Student: How does a binder fill a greasy, aromatic pocket when the rim around it carries both positive and negative charges? That is the problem posed by FKBP1A, the prolyl isomerase that binds FK506 and rapamycin.

The target sequence is: MGVQVETISSGDGRTFPKRGQTCVVHYTGMLEDGKKFDSSRDRNKPFKFTLGKQEVIRGWEEGVAQMSVGQRAKLIISPDYAYGATGHPGIIPPHATLVFDVELLKLE

The starting nanobody is: DVQLQESGGGLVQAGGSLRLSCAASGSLSDFAYVGWWRQAPGKEREFVARISYDGSTLLADSVKGRFTISIDSAENTLALQMNRLKPEDTAVYYCFAFIMKDYWGQGTQVTVSS

Tutor: All structures and outcomes here are computational predictions, not experimental measurements. Numbering is sequential along each chain and follows no antibody scheme. Of the nanobody's three binding loops, CDR3 reaches into the pocket, placing Met100 against the target's Phe47, Val56, Ile57, Trp60 and Phe100, while CDR1 and CDR2 lie along the rim. Each variant is made from, and compared with, the best design so far.

Student: What does A32D do in CDR1?

Tutor: It is predicted to destabilize the complex severely. Ala32 rests against the target's Asp38, so a second carboxylate could be repelled, but the variant's placement is too uncertain to show that.

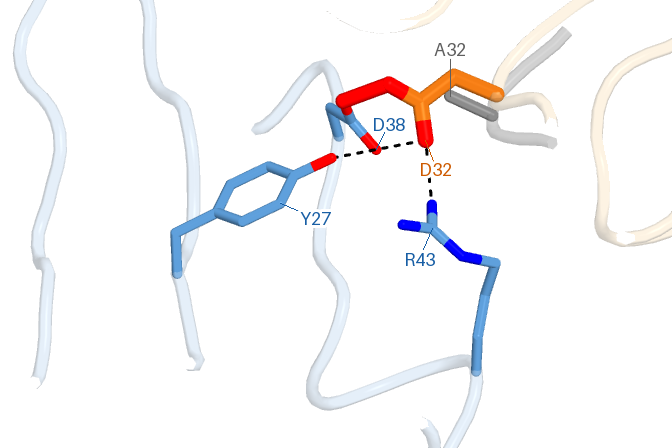
A32D is shown near target Tyr27, Asp38 and Arg43, with the old side chain gray, the new one orange and target residues blue. Throughout, dashed lines are the polar contacts of just the one model drawn; the description keeps to bonds found in a majority of the models.

Student: And the opposite charge, A32R?

Tutor: This also scores far below the starting design, again without a reliable binding geometry. Since both charges fare badly, limited room may matter more than sign. Alanine stays.

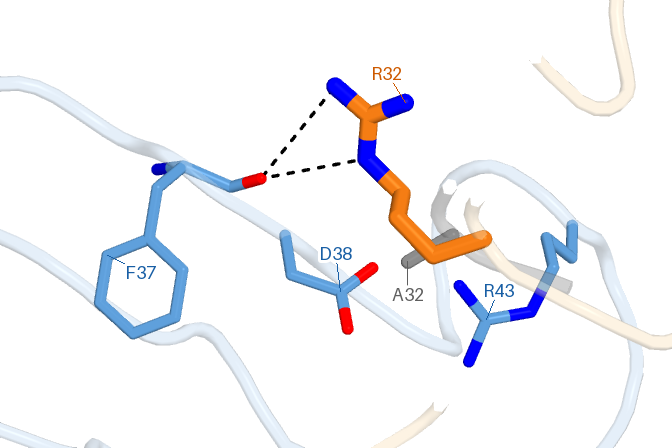
A32R is shown with target Phe37, Asp38 and Arg43.

Student: What about I99E in CDR3?

Tutor: It is expected to enhance affinity. Isoleucine touched only the target's Phe47. Glutamate keeps that contact and reaches target Tyr27 and Arg43, hydrogen bonding to the first and forming a salt bridge with the second. These gains apparently outweigh the nearby negative charge of target Asp38, and Met100's loss of a contact with target Val56 and a backbone hydrogen bond to target Tyr83. Glu99 is carried forward.

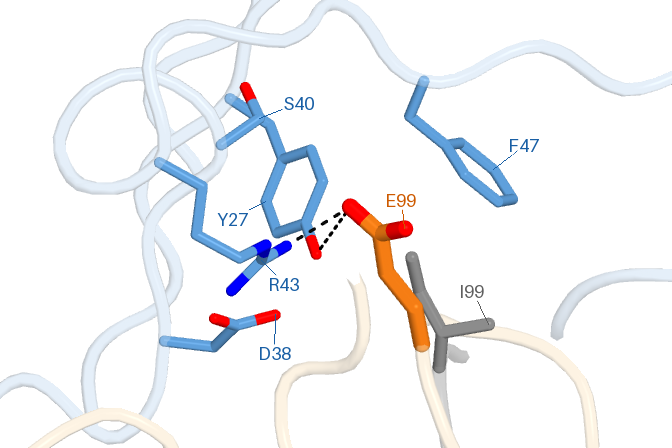
I99E is shown with target Tyr27, Asp38, Arg43 and Phe47.

Student: How does its neighbor's replacement, F98W, fare?

Tutor: It is predicted to be neutral. The larger ring still lies against target His88 and Ile91, and trades Tyr83 for Phe37 and Asp38, while binder Met100 and Asp102 each lose some packing. The exchange looks roughly even, and Phe98 stays.

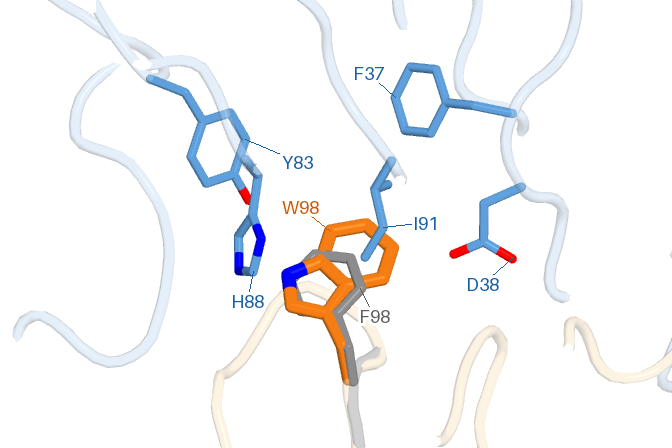
F98W is shown with target Phe37, Asp38, Tyr83, His88 and Ile91.

Student: What happens with E99L?

Tutor: The modelled interaction gets weaker. Like isoleucine, leucine touches only target Phe47, and cannot bond to Tyr27 or Arg43. Met100 regains its earlier contacts, evidently without making up the difference, so Glu99 remains.

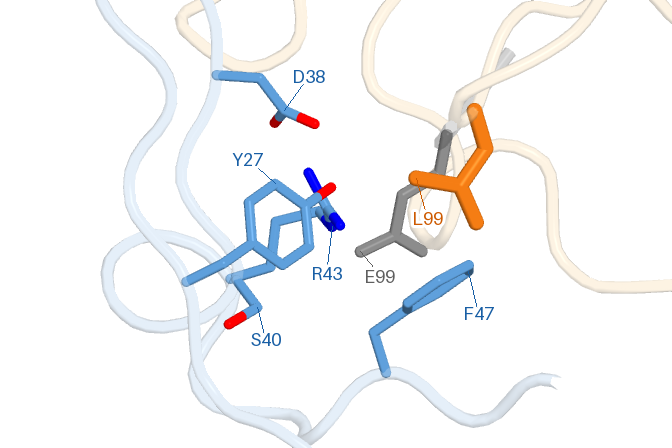
E99L is shown with target Tyr27, Arg43 and Phe47.

Student: Back in CDR1, what about A32G?

Tutor: That replacement is predicted to stabilize the complex, and it joins the best design so far. Alanine's methyl pressed on target Asp38, whereas glycine only grazes Asp38 and Arg43. No new contact explains the gain; glycine may relieve crowding or let the loop bend more comfortably.

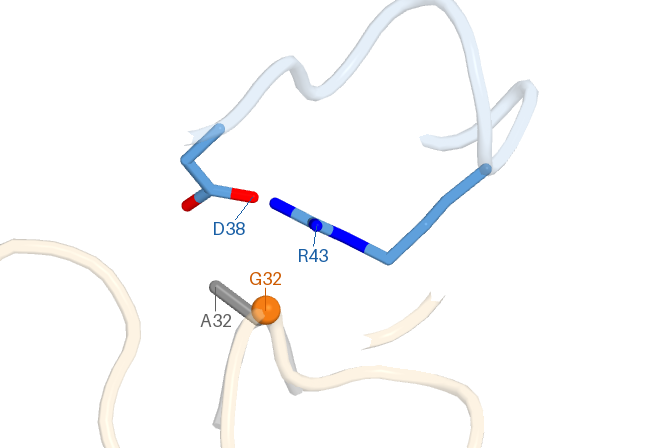
A32G is shown with target Asp38 and Arg43.

Student: And G32K at the same position?

Tutor: It is predicted to be strongly deleterious. Lysine meets target Asp38 without forming a salt bridge, and binder Tyr53 loses its packing against target Asp42 and Arg43, along with a hydrogen bond to the Asp42 backbone. The long side chain may disturb the neighboring CDR2.

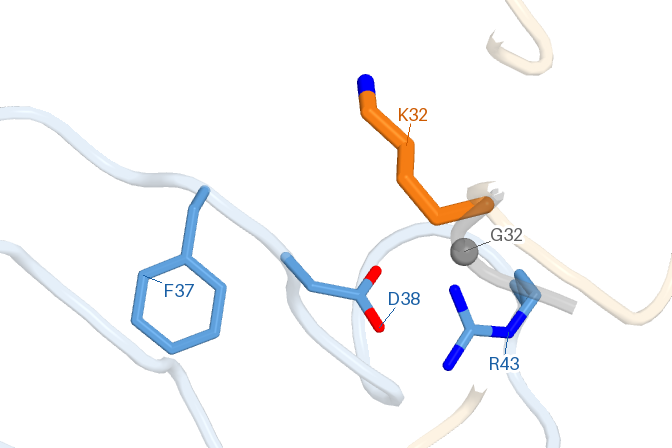
G32K is shown with target Phe37, Asp38 and Arg43.

Student: What does K101Q do in CDR3?

Tutor: It is expected to reduce affinity. Lysine lay against target Phe47 and Glu55. Glutamine stays on Glu55 and hydrogen bonds to its backbone, but leaves Phe47. Losing lysine's long hydrocarbon stem, or its charge near an acid, may cost more than that bond returns.

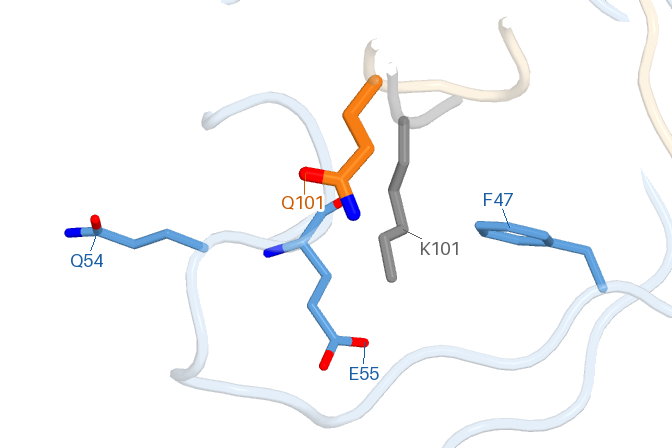
K101Q is shown with target Phe47, Gln54 and Glu55.

Student: How about F31A in CDR1?

Tutor: This variant scores below the best design so far. Either side chain merely brushes target Arg43, so direct contacts do not explain it. However, binder Tyr53 shifts from target Asp42 and Arg43 to Lys36 and Phe37, suggesting that Phe31 helps position the loops.

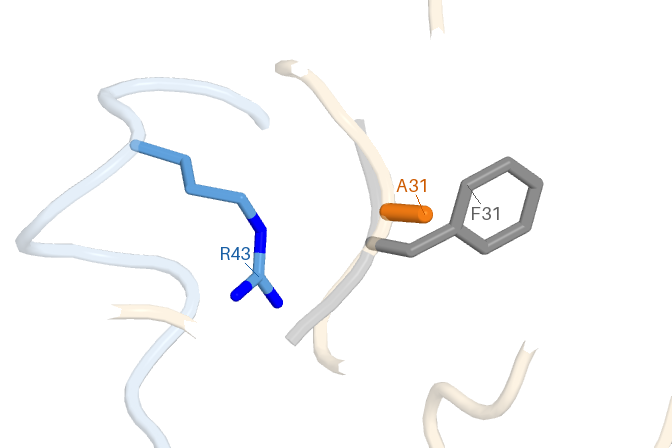
F31A is shown with target Arg43.

Student: And Y33R in the same loop?

Tutor: The modelled interaction gets much weaker. Arginine preserves the hydrogen bond to the backbone of target Phe37 and the contact with Ile91, but loses tyrosine's packing against Phe37. The binder's own framework Phe47 also comes away from target Pro89 and Gly90. This nonpolar patch probably suits an aromatic ring better than a flexible cation.

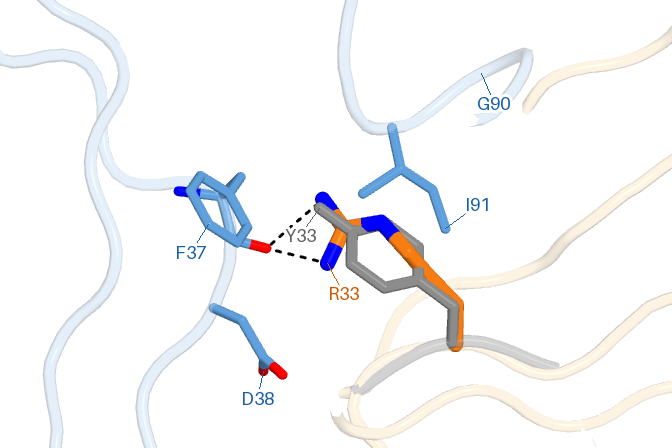
Y33R is shown with target Phe37, Asp38, Gly90 and Ile91.

Student: What comes of D102Q in CDR3?

Tutor: It is expected to reduce affinity sharply. Both residues touch and hydrogen bond to target His88, so those contacts cannot account for the drop. Aspartate's charge or shorter reach may matter. Elsewhere, binder Lys101 leaves target Phe47, and Tyr53 loses its hydrogen bond to target Asp42.

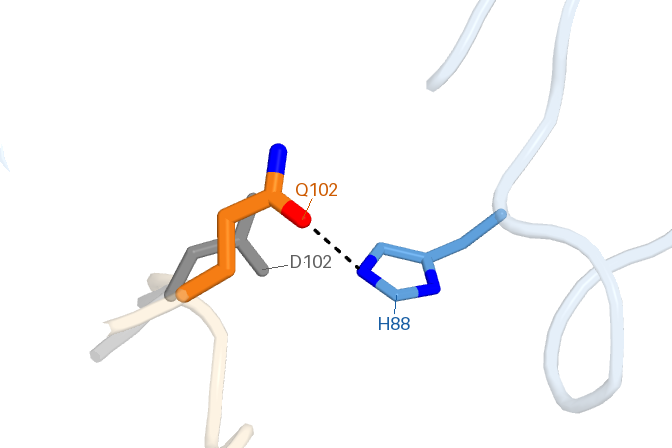
D102Q is shown with target His88.

Student: What about G32N?

Tutor: It is predicted to destabilize the complex. Unlike glycine, asparagine hydrogen bonds to target Asp38, Arg43 and the Phe37 backbone, but binder Glu99 loses its hold on target Tyr27. New hydrogen bonds must repay the cost of displacing water and disturbing neighbors, and these apparently do not.

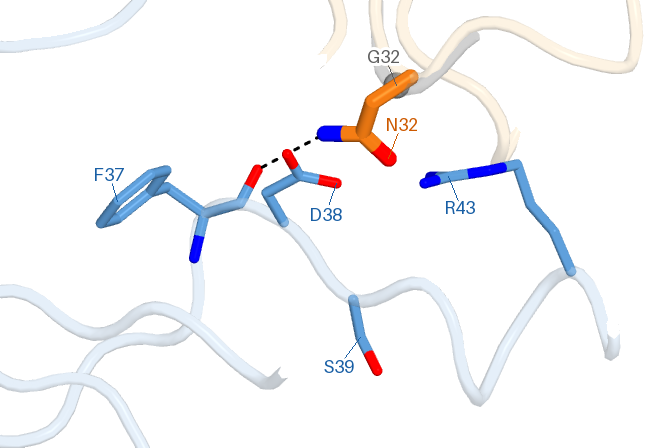
G32N is shown with target Phe37, Asp38 and Arg43.

Student: How do F98W and K101I fare together?

Tutor: The pair is predicted to be beneficial, and both are carried forward. Trp98 again trades target Tyr83 for Phe37 and Asp38. Ile101 keeps lysine's contacts with target Phe47 and Glu55 and adds Val56, a natural partner for a branched hydrocarbon. Binder Glu99 loses its hydrogen bond to target Tyr27 but also moves clear of Asp38. The earlier neutral result for F98W points toward Ile101, though K101I is not tested alone and the two may cooperate.

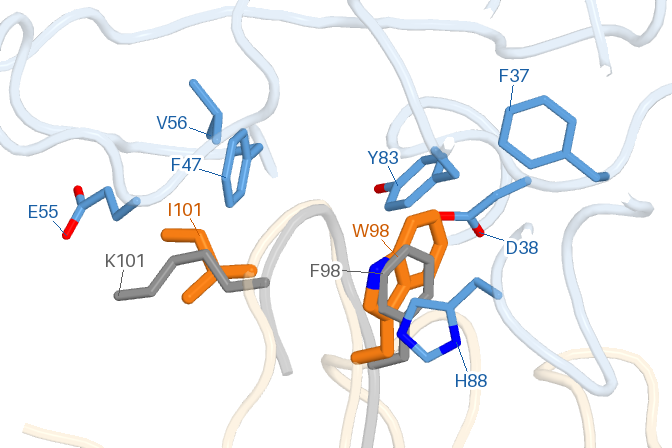
F98W and K101I are shown with target Phe37, Asp38, Phe47, Glu55, Val56, Tyr83 and His88.

Student: What does G32R do in this background?

Tutor: It scores below the glycine version. Arginine forms a salt bridge with target Asp38 and a hydrogen bond to the Phe37 backbone, while binder Tyr33 loses both its bond and its packing there. Once more, a side chain at position 32 seems to gain contacts at a neighbor's expense.

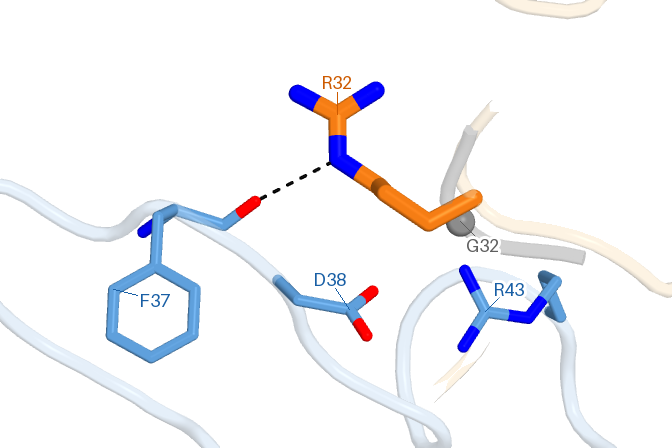
G32R is shown with target Phe37, Asp38 and Arg43.

Student: And I101D?

Tutor: That is predicted to be deleterious. Isoleucine's packing against target Phe47, Glu55 and Val56 gives way to a glancing contact with Glu55. Aspartate is probably too short and polar for this surface, and it shares Glu55's charge.

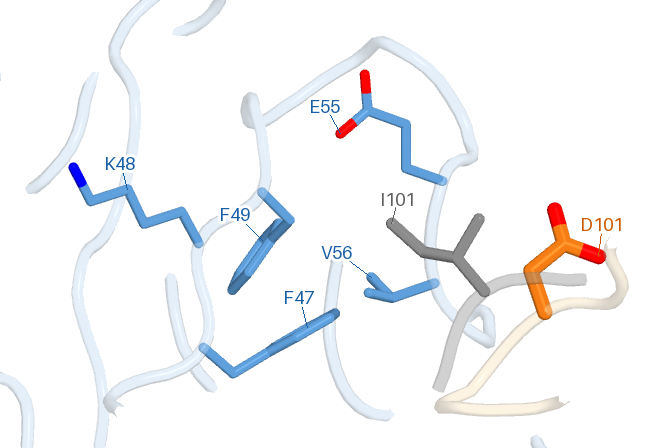
I101D is shown with target Phe47, Glu55 and Val56.

Student: What about E99T combined with D102E?

Tutor: Together they are expected to reduce affinity. Thr99 hydrogen bonds to target Tyr27, Asp38 and Arg43 but gives up the salt bridge. Glu102 keeps the hydrogen bond to target His88 and adds packing there. The missing charge at 99 or the extra length at 102 could be responsible; this variant cannot separate them.

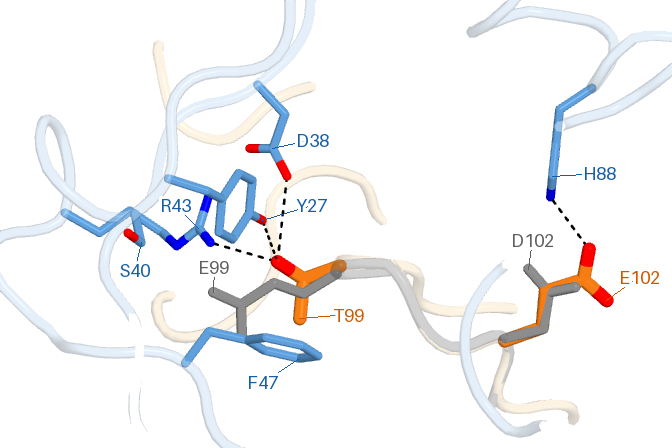
E99T and D102E are shown with target Tyr27, Asp38, Arg43, Phe47 and His88.

Student: And R50S with Y53E in CDR2?

Tutor: The modelled interaction gets weaker. Serine loses arginine's hydrogen bond to the backbone of target Gly90. Glu53 gains a salt bridge with target Arg43, but loses tyrosine's packing against Asp42 and brings its negative charge close to both Asp38 and Asp42. Either replacement could carry the cost.

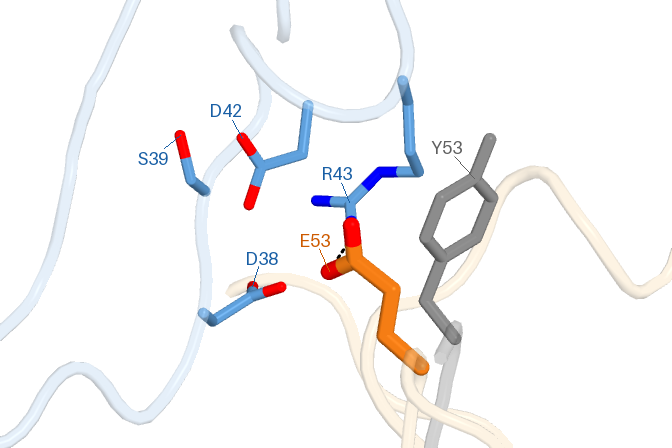
Y53E is shown with target Asp38, Asp42 and Arg43.

Student: Which design comes out best overall?

Tutor: The one carrying A32G, F98W, I99E and K101I. It scores far above the starting nanobody, and its interface is predicted with confidence.

Its sequence is: DVQLQESGGGLVQAGGSLRLSCAASGSLSDFGYVGWWRQAPGKEREFVARISYDGSTLLADSVKGRFTISIDSAENTLALQMNRLKPEDTAVYYCFAWEMIDYWGQGTQVTVSS

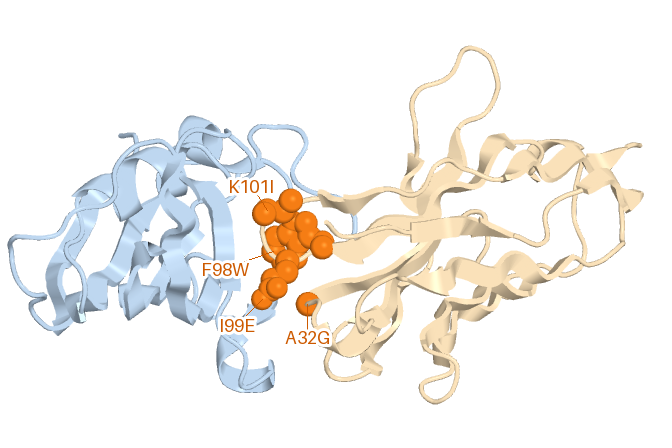
The whole final complex is shown with the target pale blue, the binder pale orange and the side chains that differ from the start as orange spheres.

Student: So what does this target want from a binder?

Tutor: The predictions favor a largely nonpolar CDR3 with precisely placed acids. Met100 fills the pocket, although no replacement tests it. Beside it, they favor an aromatic ring at 98 against target His88 and Ile91 and, at least alongside Trp98, isoleucine at 101 against target Phe47 and Val56. Glutamate at 99 pairs with target Arg43, and aspartate at 102 with target His88.

On the rim, they favor glycine at 32, tyrosine at 33 against target Phe37, and phenylalanine at 31, probably as loop support. Arg50 and Tyr53 are worth keeping, though they are tested only as a pair. The things to avoid are larger side chains at 32, short polar ones at 101, loss of the acids at 99 and 102, and new hydrogen bonds or salt bridges that come at the cost of a neighbor's contacts.